# Tuning a minibinder against a 2Fe-2S ferredoxin

The target is a 2Fe-2S ferredoxin, a member of a family of small iron-sulfur proteins that carry electrons.

Target sequence: MTNGPKYFRTSGHLLLCRGSSCQQRNSVLLHKALWNALERDGLAYYKQGGSVRLTDSGCLGACKFGPTLCVYRERDGQLEQAWYAGVDFPLARAVAQAVHEGGELPDQGRYGGSPDNAGNP

The starting design is a 75-residue minibinder: SRLRRRVLRRMRRFRRRHPRYRRAMRKAIRRARRLPRSLHTVDAFINIVIQSFAAAGKHDVPESVVDLVVEIQDQ

Modelled complex:
């Protein structure tokens, strides 16, 4: 028997683009600042009561409009996506908080996965 | 405000200790001084630091800049 990787329950997964263009817009510092904020606030998936996973990613296809933040979570039995261009620190933190609380995701800077377009009548 | 004063003290100290980032820190200090009082929040000051280093065009950020952000977070 091998001890596999630990499983951490999450309410959602945030991916912050760290491709070359996003690095020119200082996404590295944004990622580190957001990581610290999530840890300090107890939102990070590995903290007691935390539920938010944050990872860096390669190019997400919108690096010229970076920093790009992508969110995946289950909502009402469906995969919800939210895509943000030009994300700044307050917005990134608000997104993480909404994911943690299971609340509505912010619309500012959102260019994809809008709830208004999900499940078009 | 008291928060802005404390943040400015940290930014000026950092500028003195890290002259290679003097230009980015001058920009950050100017932006922090200009921030309207209604927006004096920790997150806004952290964002000013992030944006000022983004304007400098550097993606290779030393741990000392991360430490500055952490210090502001702890205000």
């Amino acid at each position: 028997m091998t001890n596999g990787p630990k499983y951490f329950r999450t309410s959602g997964h945030l991916l912050l683009c760290r491709g070359s263009s996003c690095q020119q817009r200082n996404s590295v510092l944004l990622h580190k600042a957001l990581w610290n904020a999530l840890e300090r606030d107890g939102l990070a998936y590995y903290k007691q009561g935390g539920s938010v996973r944050l990872t860096d990613s390669g190019c997400l296809g919108a690096c010229k409009f970076g920093p790009t933040l992508c969110v995946y979570r289950e909502r009402d039995g469906q995969l919800e996506q939210a895509w943000y261009a030009g994300v700044d620190f307050p917005l990134a933190r608000a997104v993480a908080q909404a994911v943690h609380e299971g609340g509505e995701l912010p619309d500012q800077g959102r260019y994809g996965g809008s709830p208004d377009n999900a499940g078009n009548p | 405000s008291r928060l802005r004063r404390r943040v400015l003290r940290r930014m000026r100290r950092f500028r003195r200790r890290h002259p290679r980032y003097r230009r980015a820190m001058r920009k950050a200090i100017r932006r922090a001084r200009r921030l309207p009082r209604s927006l004096h929040t920790v997150d806004a000051f952290i964002n000013i630091v992030i944006q000022s280093f983004a304007a400098a065009g550097k993606h290779d950020v030393p741990e000392s800049v991360v430490d500055l952000v952490v210090e502001i977070q702890d205000q």

The site on the target is mostly helical. It offers nonpolar side chains at L29, L30, A33, F89 and P90, along with polar and charged ones such as N26, K32, R40, D88 and R93. The binder meets it with helix 3, helix 4 and the loop between them.

All structures and outcomes here come from computation, and none has been measured in an experiment. Each mutant is built on and compared with the best design so far, called the parent.

## Mutant 1: H59P

H59 sits in the binder's loop, against target Q23. With H59P, the binder is expected to bind about as tightly as the parent. Proline only grazes target R25 and V28, which suggests that the Q23 contact is worth little. The parent stays.

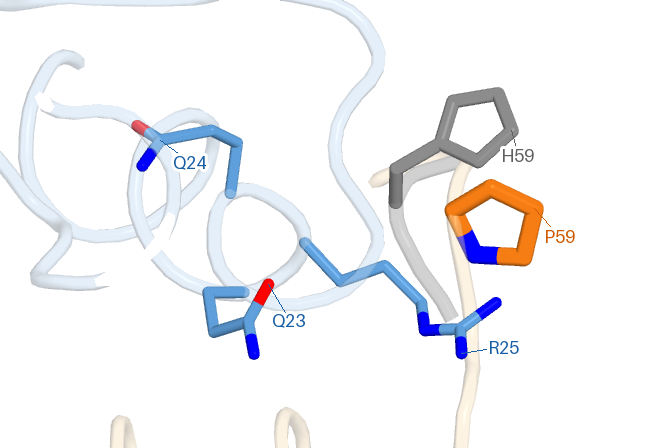
H59P near target Q23, Q24 and R25, with the old side chain in gray, the new one in orange and target residues in blue. These views use one predicted model apiece and draw its polar contacts as dashes; the text counts only contacts that most of the models share.

## Mutant 2: H59N

The same histidine, resting on target Q23, now becomes a small amide. After H59N, predicted affinity holds. Asparagine just brushes target R25, so the ring again seems dispensable. The mutation is not kept.

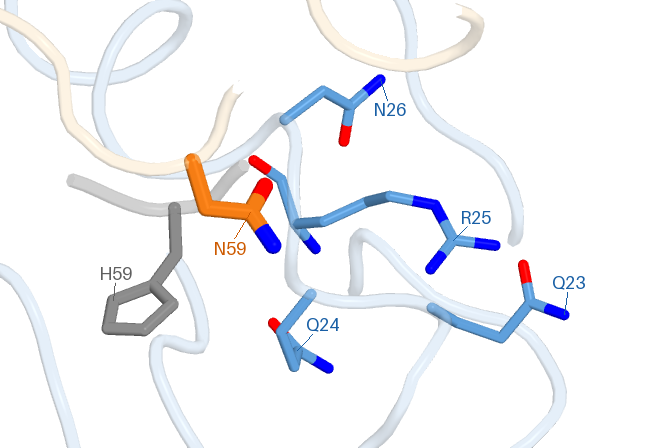
H59N beside target Q23, Q24, R25 and N26.

## Mutant 3: N47Y

On binder helix 3, N47 lies against target D88, F89 and P90 and hydrogen-bonds to the F89 backbone. Here N47Y sharply lowers predicted binding. The mutant cannot be placed reliably on the target, so its contacts are unknown. A bulky ring may simply not fit where the short amide does, and N47 remains.

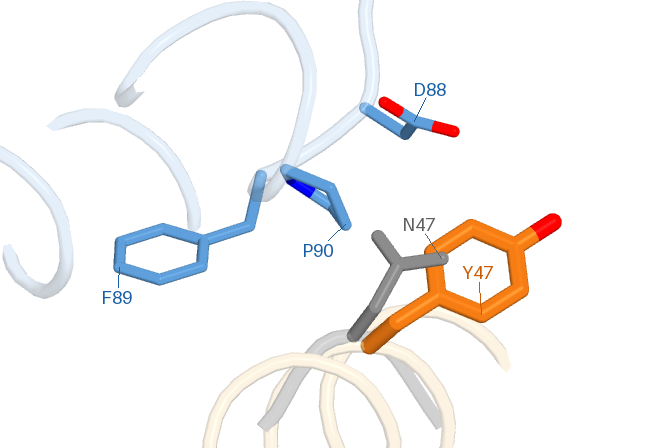
N47Y with target D88, F89 and P90.

## Mutant 4: D43V

Binder D43, a turn earlier, touches target F89 and forms a salt bridge with target R93. With D43V, binding is expected to be about as tight as before. Valine gives up the bridge but contacts target F89 and P90, while binder Q73 reaches target A37. The added packing may make up for the lost charge pair. The parent is unchanged.

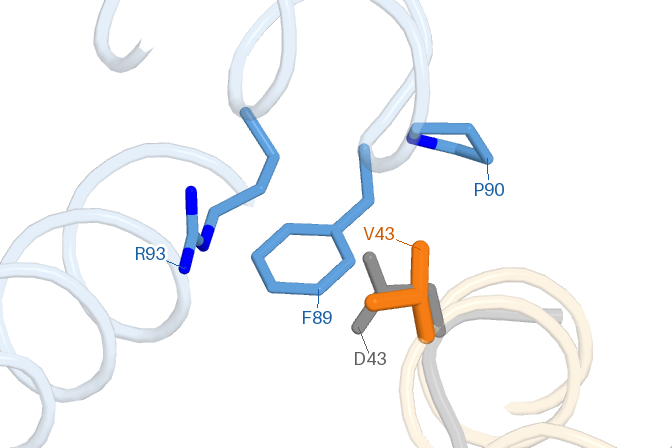
D43V with target F89, P90 and R93.

## Mutant 5: N47W

Tryptophan replaces the binder asparagine that bonds to the backbone of target F89. As a result of N47W, predicted affinity decreases. The ring still lies against target D88, F89 and P90, but the hydrogen bond is gone, and packing apparently cannot replace it. The parent keeps N47.

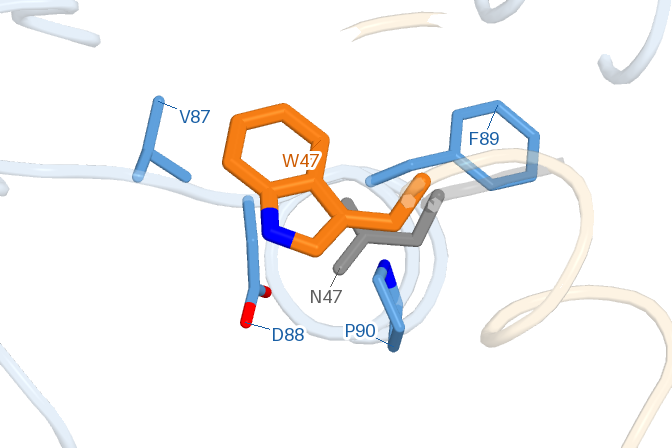
N47W beside target V87, D88, F89 and P90.

## Mutant 6: D74E

Near the end of binder helix 4, D74 makes a salt bridge with target R40. Here D74E keeps modelled binding steady. The longer acid hardly contacts R40, hinting that the bridge contributes little. D74 stays.

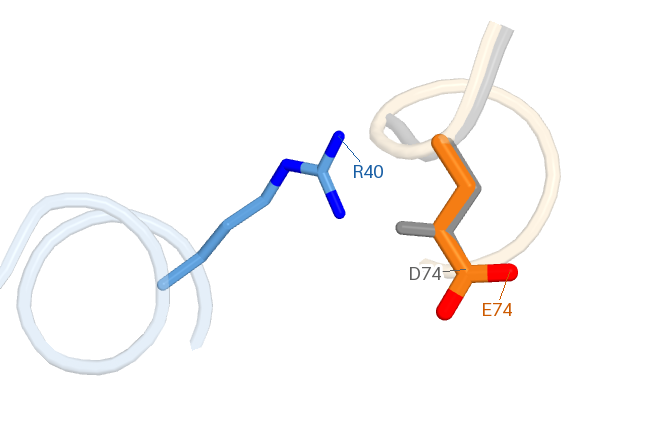
D74E next to target R40.

## Mutant 7: I46V

I46, on binder helix 3, leans on target F89, and valine shortens it by one carbon. With I46V, the binder is expected to bind more tightly. Valine touches the same residue, so the contacts do not explain the gain, though a smaller side chain may let the helix settle more comfortably. This mutant becomes the parent.

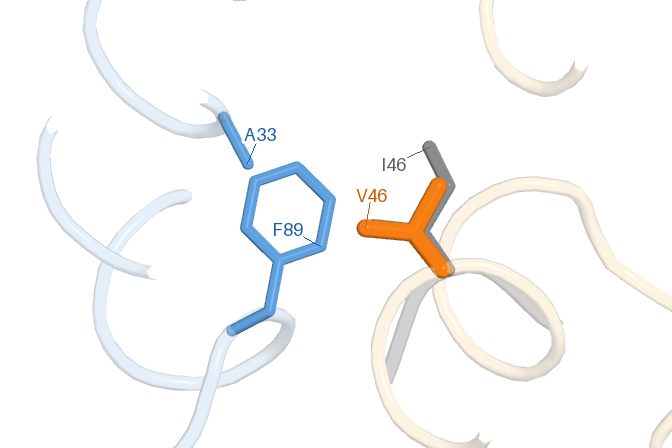
I46V with target A33 and F89.

## Mutant 8: H59N

In the new parent, binder H59 touches target Q24 and hydrogen-bonds to its backbone. After H59N, computed affinity holds. Asparagine rests against target R25 instead, suggesting that the loop can trade one contact for another at little cost. H59 is retained.

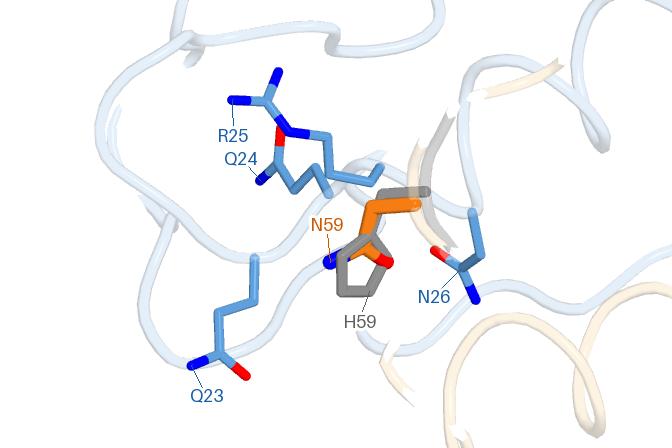
H59N near target Q23, Q24, R25 and N26.

## Mutant 9: K27L and V69I

K27, on binder helix 2, has no lasting contact with the target, while V69, on helix 4, sits against target L29 and A33. Here K27L and V69I together leave predicted binding about level. L27 also stays off the target, and I69 keeps the same partners. Either both mutations matter little or their effects cancel. The pair is not carried forward.

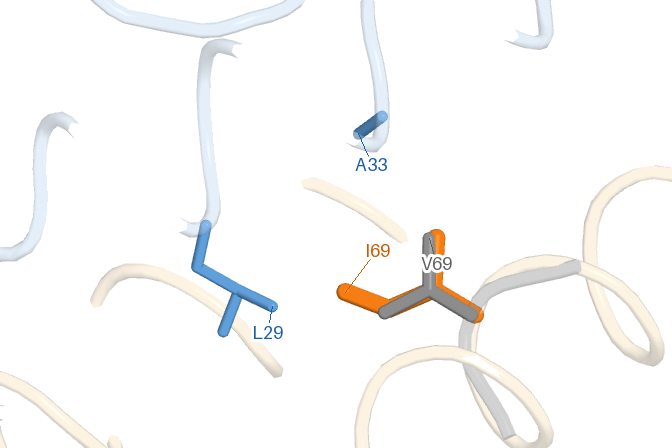
V69I with target L29 and A33.

## Mutant 10: D74Q

This mutation removes the charge that pairs binder D74 with target R40. With D74Q, the binder is expected to bind about as tightly as the parent. Glutamine only skims R40. The bridge again looks optional, perhaps because water competes well for charges at the edge of an interface. The parent stays.

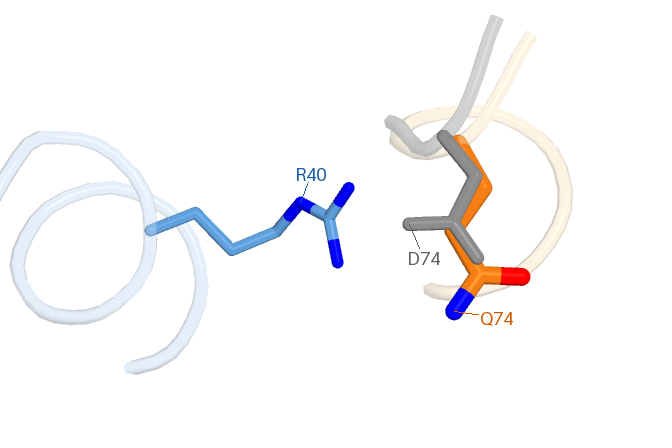
D74Q next to target R40.

## Mutant 11: D43W

Binder D43 now touches target F89, P90 and R93, with a salt bridge to the arginine. As a result of D43W, predicted affinity falls steeply. Tryptophan contacts the same residues without the bridge, and binder I50 and V70 gain packing against target N26 and N36, respectively. Valine loses the bridge harmlessly in the earlier parent, so bulk is the likelier problem. The mutation is dropped.

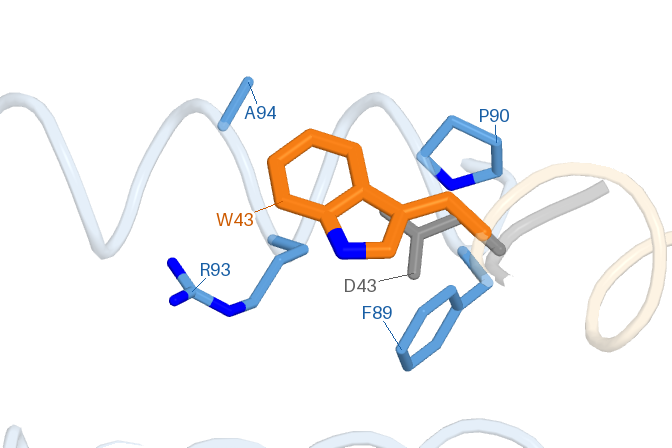
D43W among target F89, P90, R93 and A94.

## Mutant 12: K27L

The helix 2 lysine, which has no stable partner on the target, now changes alone. Here K27L raises predicted binding. Leucine finds no such partner either, so the effect is presumably indirect, perhaps through a steadier binder fold. The comparison with mutant 9 suggests that V69I offsets this benefit. K27L joins the parent.

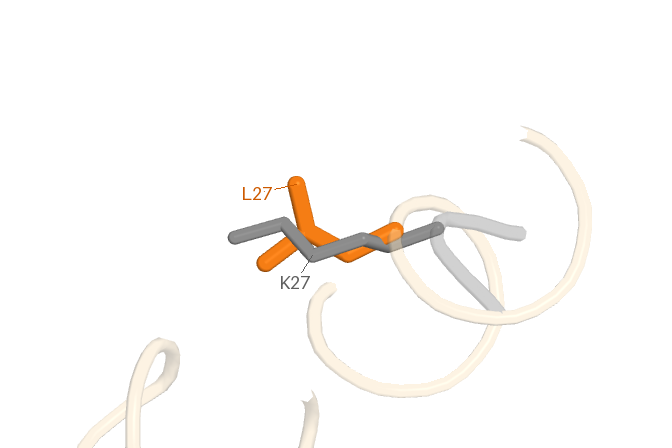
K27L on the binder, with no target residue close enough to be drawn.

## Mutant 13: H59W and V70L

In this parent, binder H59 has no persistent target contact, and V70 on helix 4 just brushes target N36. With H59W and V70L, the binder is expected to bind less tightly. Tryptophan finds no partner, leucine sits more fully against N36, and binder I50 gains a backbone hydrogen bond to target N26. These contacts do not account for the loss, and neither mutation can be singled out. Both are dropped.

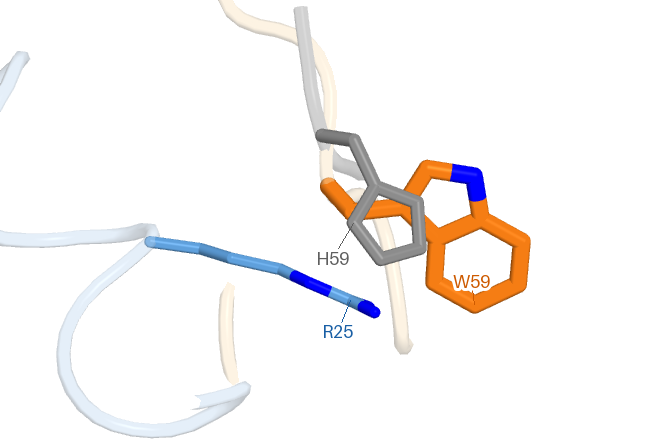
H59W near target R25.

## Mutant 14: N47D and F53L

Both positions lie on binder helix 3. N47 touches target D88, F89 and P90 and bonds to the F89 backbone, while F53 now has no consistent target contact. As a result of N47D and F53L, predicted affinity increases.

Aspartate keeps the packing and the hydrogen bond, despite the like charge of target D88 nearby, and leucine lightly touches target N26 and L29. Binder I50 loses contact with target F89, but target N26 gains hydrogen bonds with binder H59 and the backbones of I50 and K58. Better seating around N26 may explain the gain, although the credit cannot be divided between the mutations. Both enter the parent.

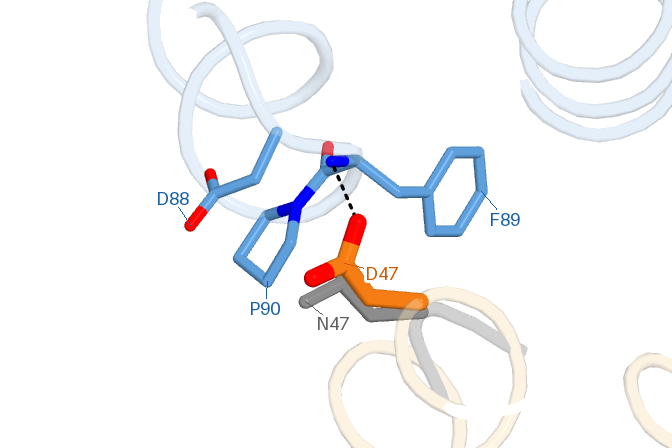
N47D with target D88, F89 and P90.

## Mutant 15: V66E

V66, on binder helix 4, lies against target K32. Here V66E lowers predicted binding. Glutamate keeps that contact and adds a salt bridge to K32, but binder H59 loses its hydrogen bonds to target Q24 and N26. The new charge pair probably fails to repay the disturbed loop and the cost of pulling an acid partly out of water. V66 stays.

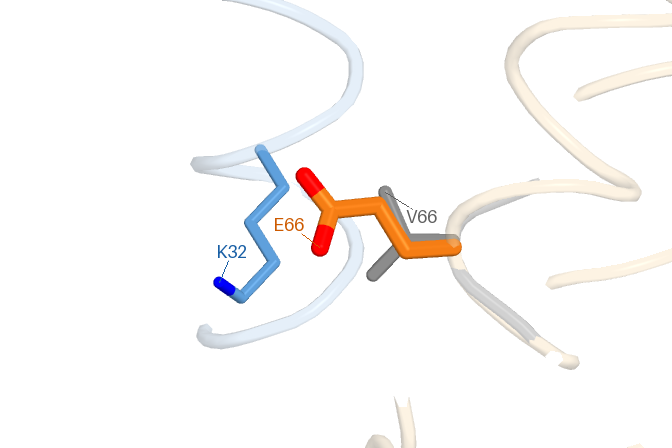
V66E next to target K32.

## Mutant 16: A44F and V65E

A44, on binder helix 3, grazes target P90, and V65, on helix 4, rests on target L29. With A44F and V65E, the binder is expected to bind far less tightly. Phenylalanine lies against P90, but glutamate makes no lasting contact. Binder E63 and V66 pick up target K32 and L29, respectively, while binder A54 leaves target R25 and N26 and binder H59 loses its bond to N26.

Placing a charge opposite a leucine is a plausible cause, though the large ring could also contribute. Neither mutation is kept.

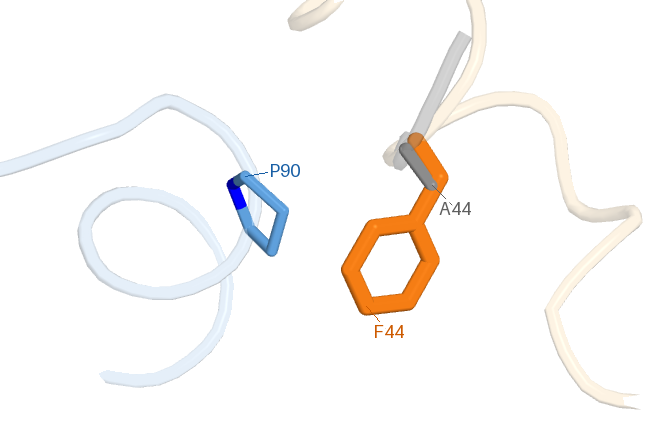
A44F next to target P90.

## Mutant 17: A44L

Binder A44, in marginal contact with target P90, now changes on its own. After A44L, modelled affinity holds. Leucine makes fuller contact with P90, to no evident benefit. This tolerance for a larger side chain points toward V65E as the trouble in mutant 16, without clearing phenylalanine. The parent keeps A44.

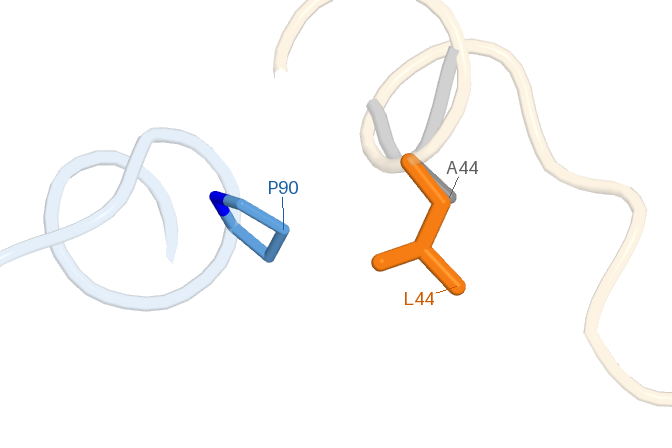
A44L next to target P90.

## Mutant 18: A54G and K58L

A54, on binder helix 3, nestles against target R25 and N26, and K58 in the binder's loop makes a backbone hydrogen bond to N26. Here A54G and K58L together lower predicted binding. Glycine scarcely reaches N26, leucine has no stable contact, and binder H59 also loses its bond to N26. Glycine removes a packing methyl group and may loosen the helix, but K58L could also shift the loop. Both are dropped.

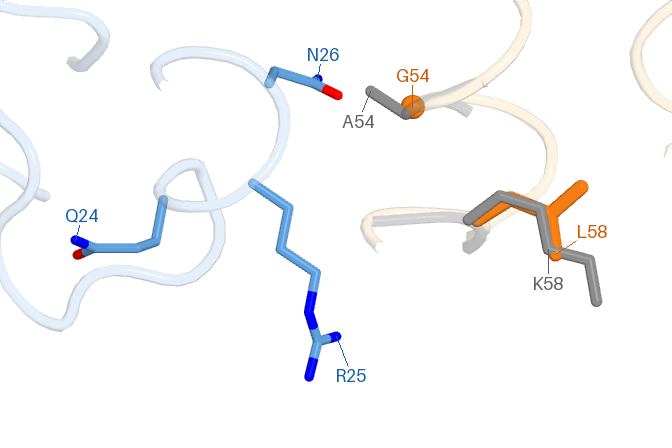
A54G and K58L with target Q24, R25 and N26.

## The best design

Mutant 14 is the best overall. It carries K27L, I46V, N47D and F53L, and it is predicted to bind far better than the start, with a confidently modelled interface.

Its sequence: SRLRRRVLRRMRRFRRRHPRYRRAMRLAIRRARRLPRSLHTVDAFVDIVIQSLAAAGKHDVPESVVDLVVEIQDQ

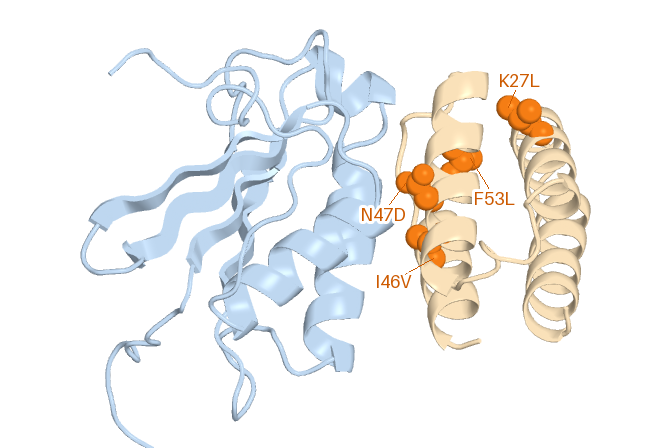
The whole final complex, with the target in pale blue, the binder in pale orange and the side chains that differ from the start as orange spheres.

## What this target wants from a binder

Around target F89 and P90, the predictions favor compact side chains on binder helix 3. That means valine over isoleucine at 46, aspartate or valine at 43, and a short polar residue at 47 that can hydrogen-bond to the F89 backbone. Large aromatics at 43 or 47 are best avoided.

Along target L29, L30, K32 and A33, the favored design presents nonpolar side chains: binder I50, V61, V65, V66 and V69. Both mutants that put glutamate into this patch are predicted to bind worse, even when a salt bridge forms.

Near target N26, the predictions favor keeping binder A54 and the hydrogen bonds made by I50, K58 and H59. Several weaker mutants lose part of this network, although H59 itself is replaceable in earlier parents. Leucine at binder position 53 is supported only in company with D47.

The salt bridges to target R40 and R93 each appear optional. Positions away from the interface deserve attention too, since the predictions prefer leucine to lysine at binder position 27.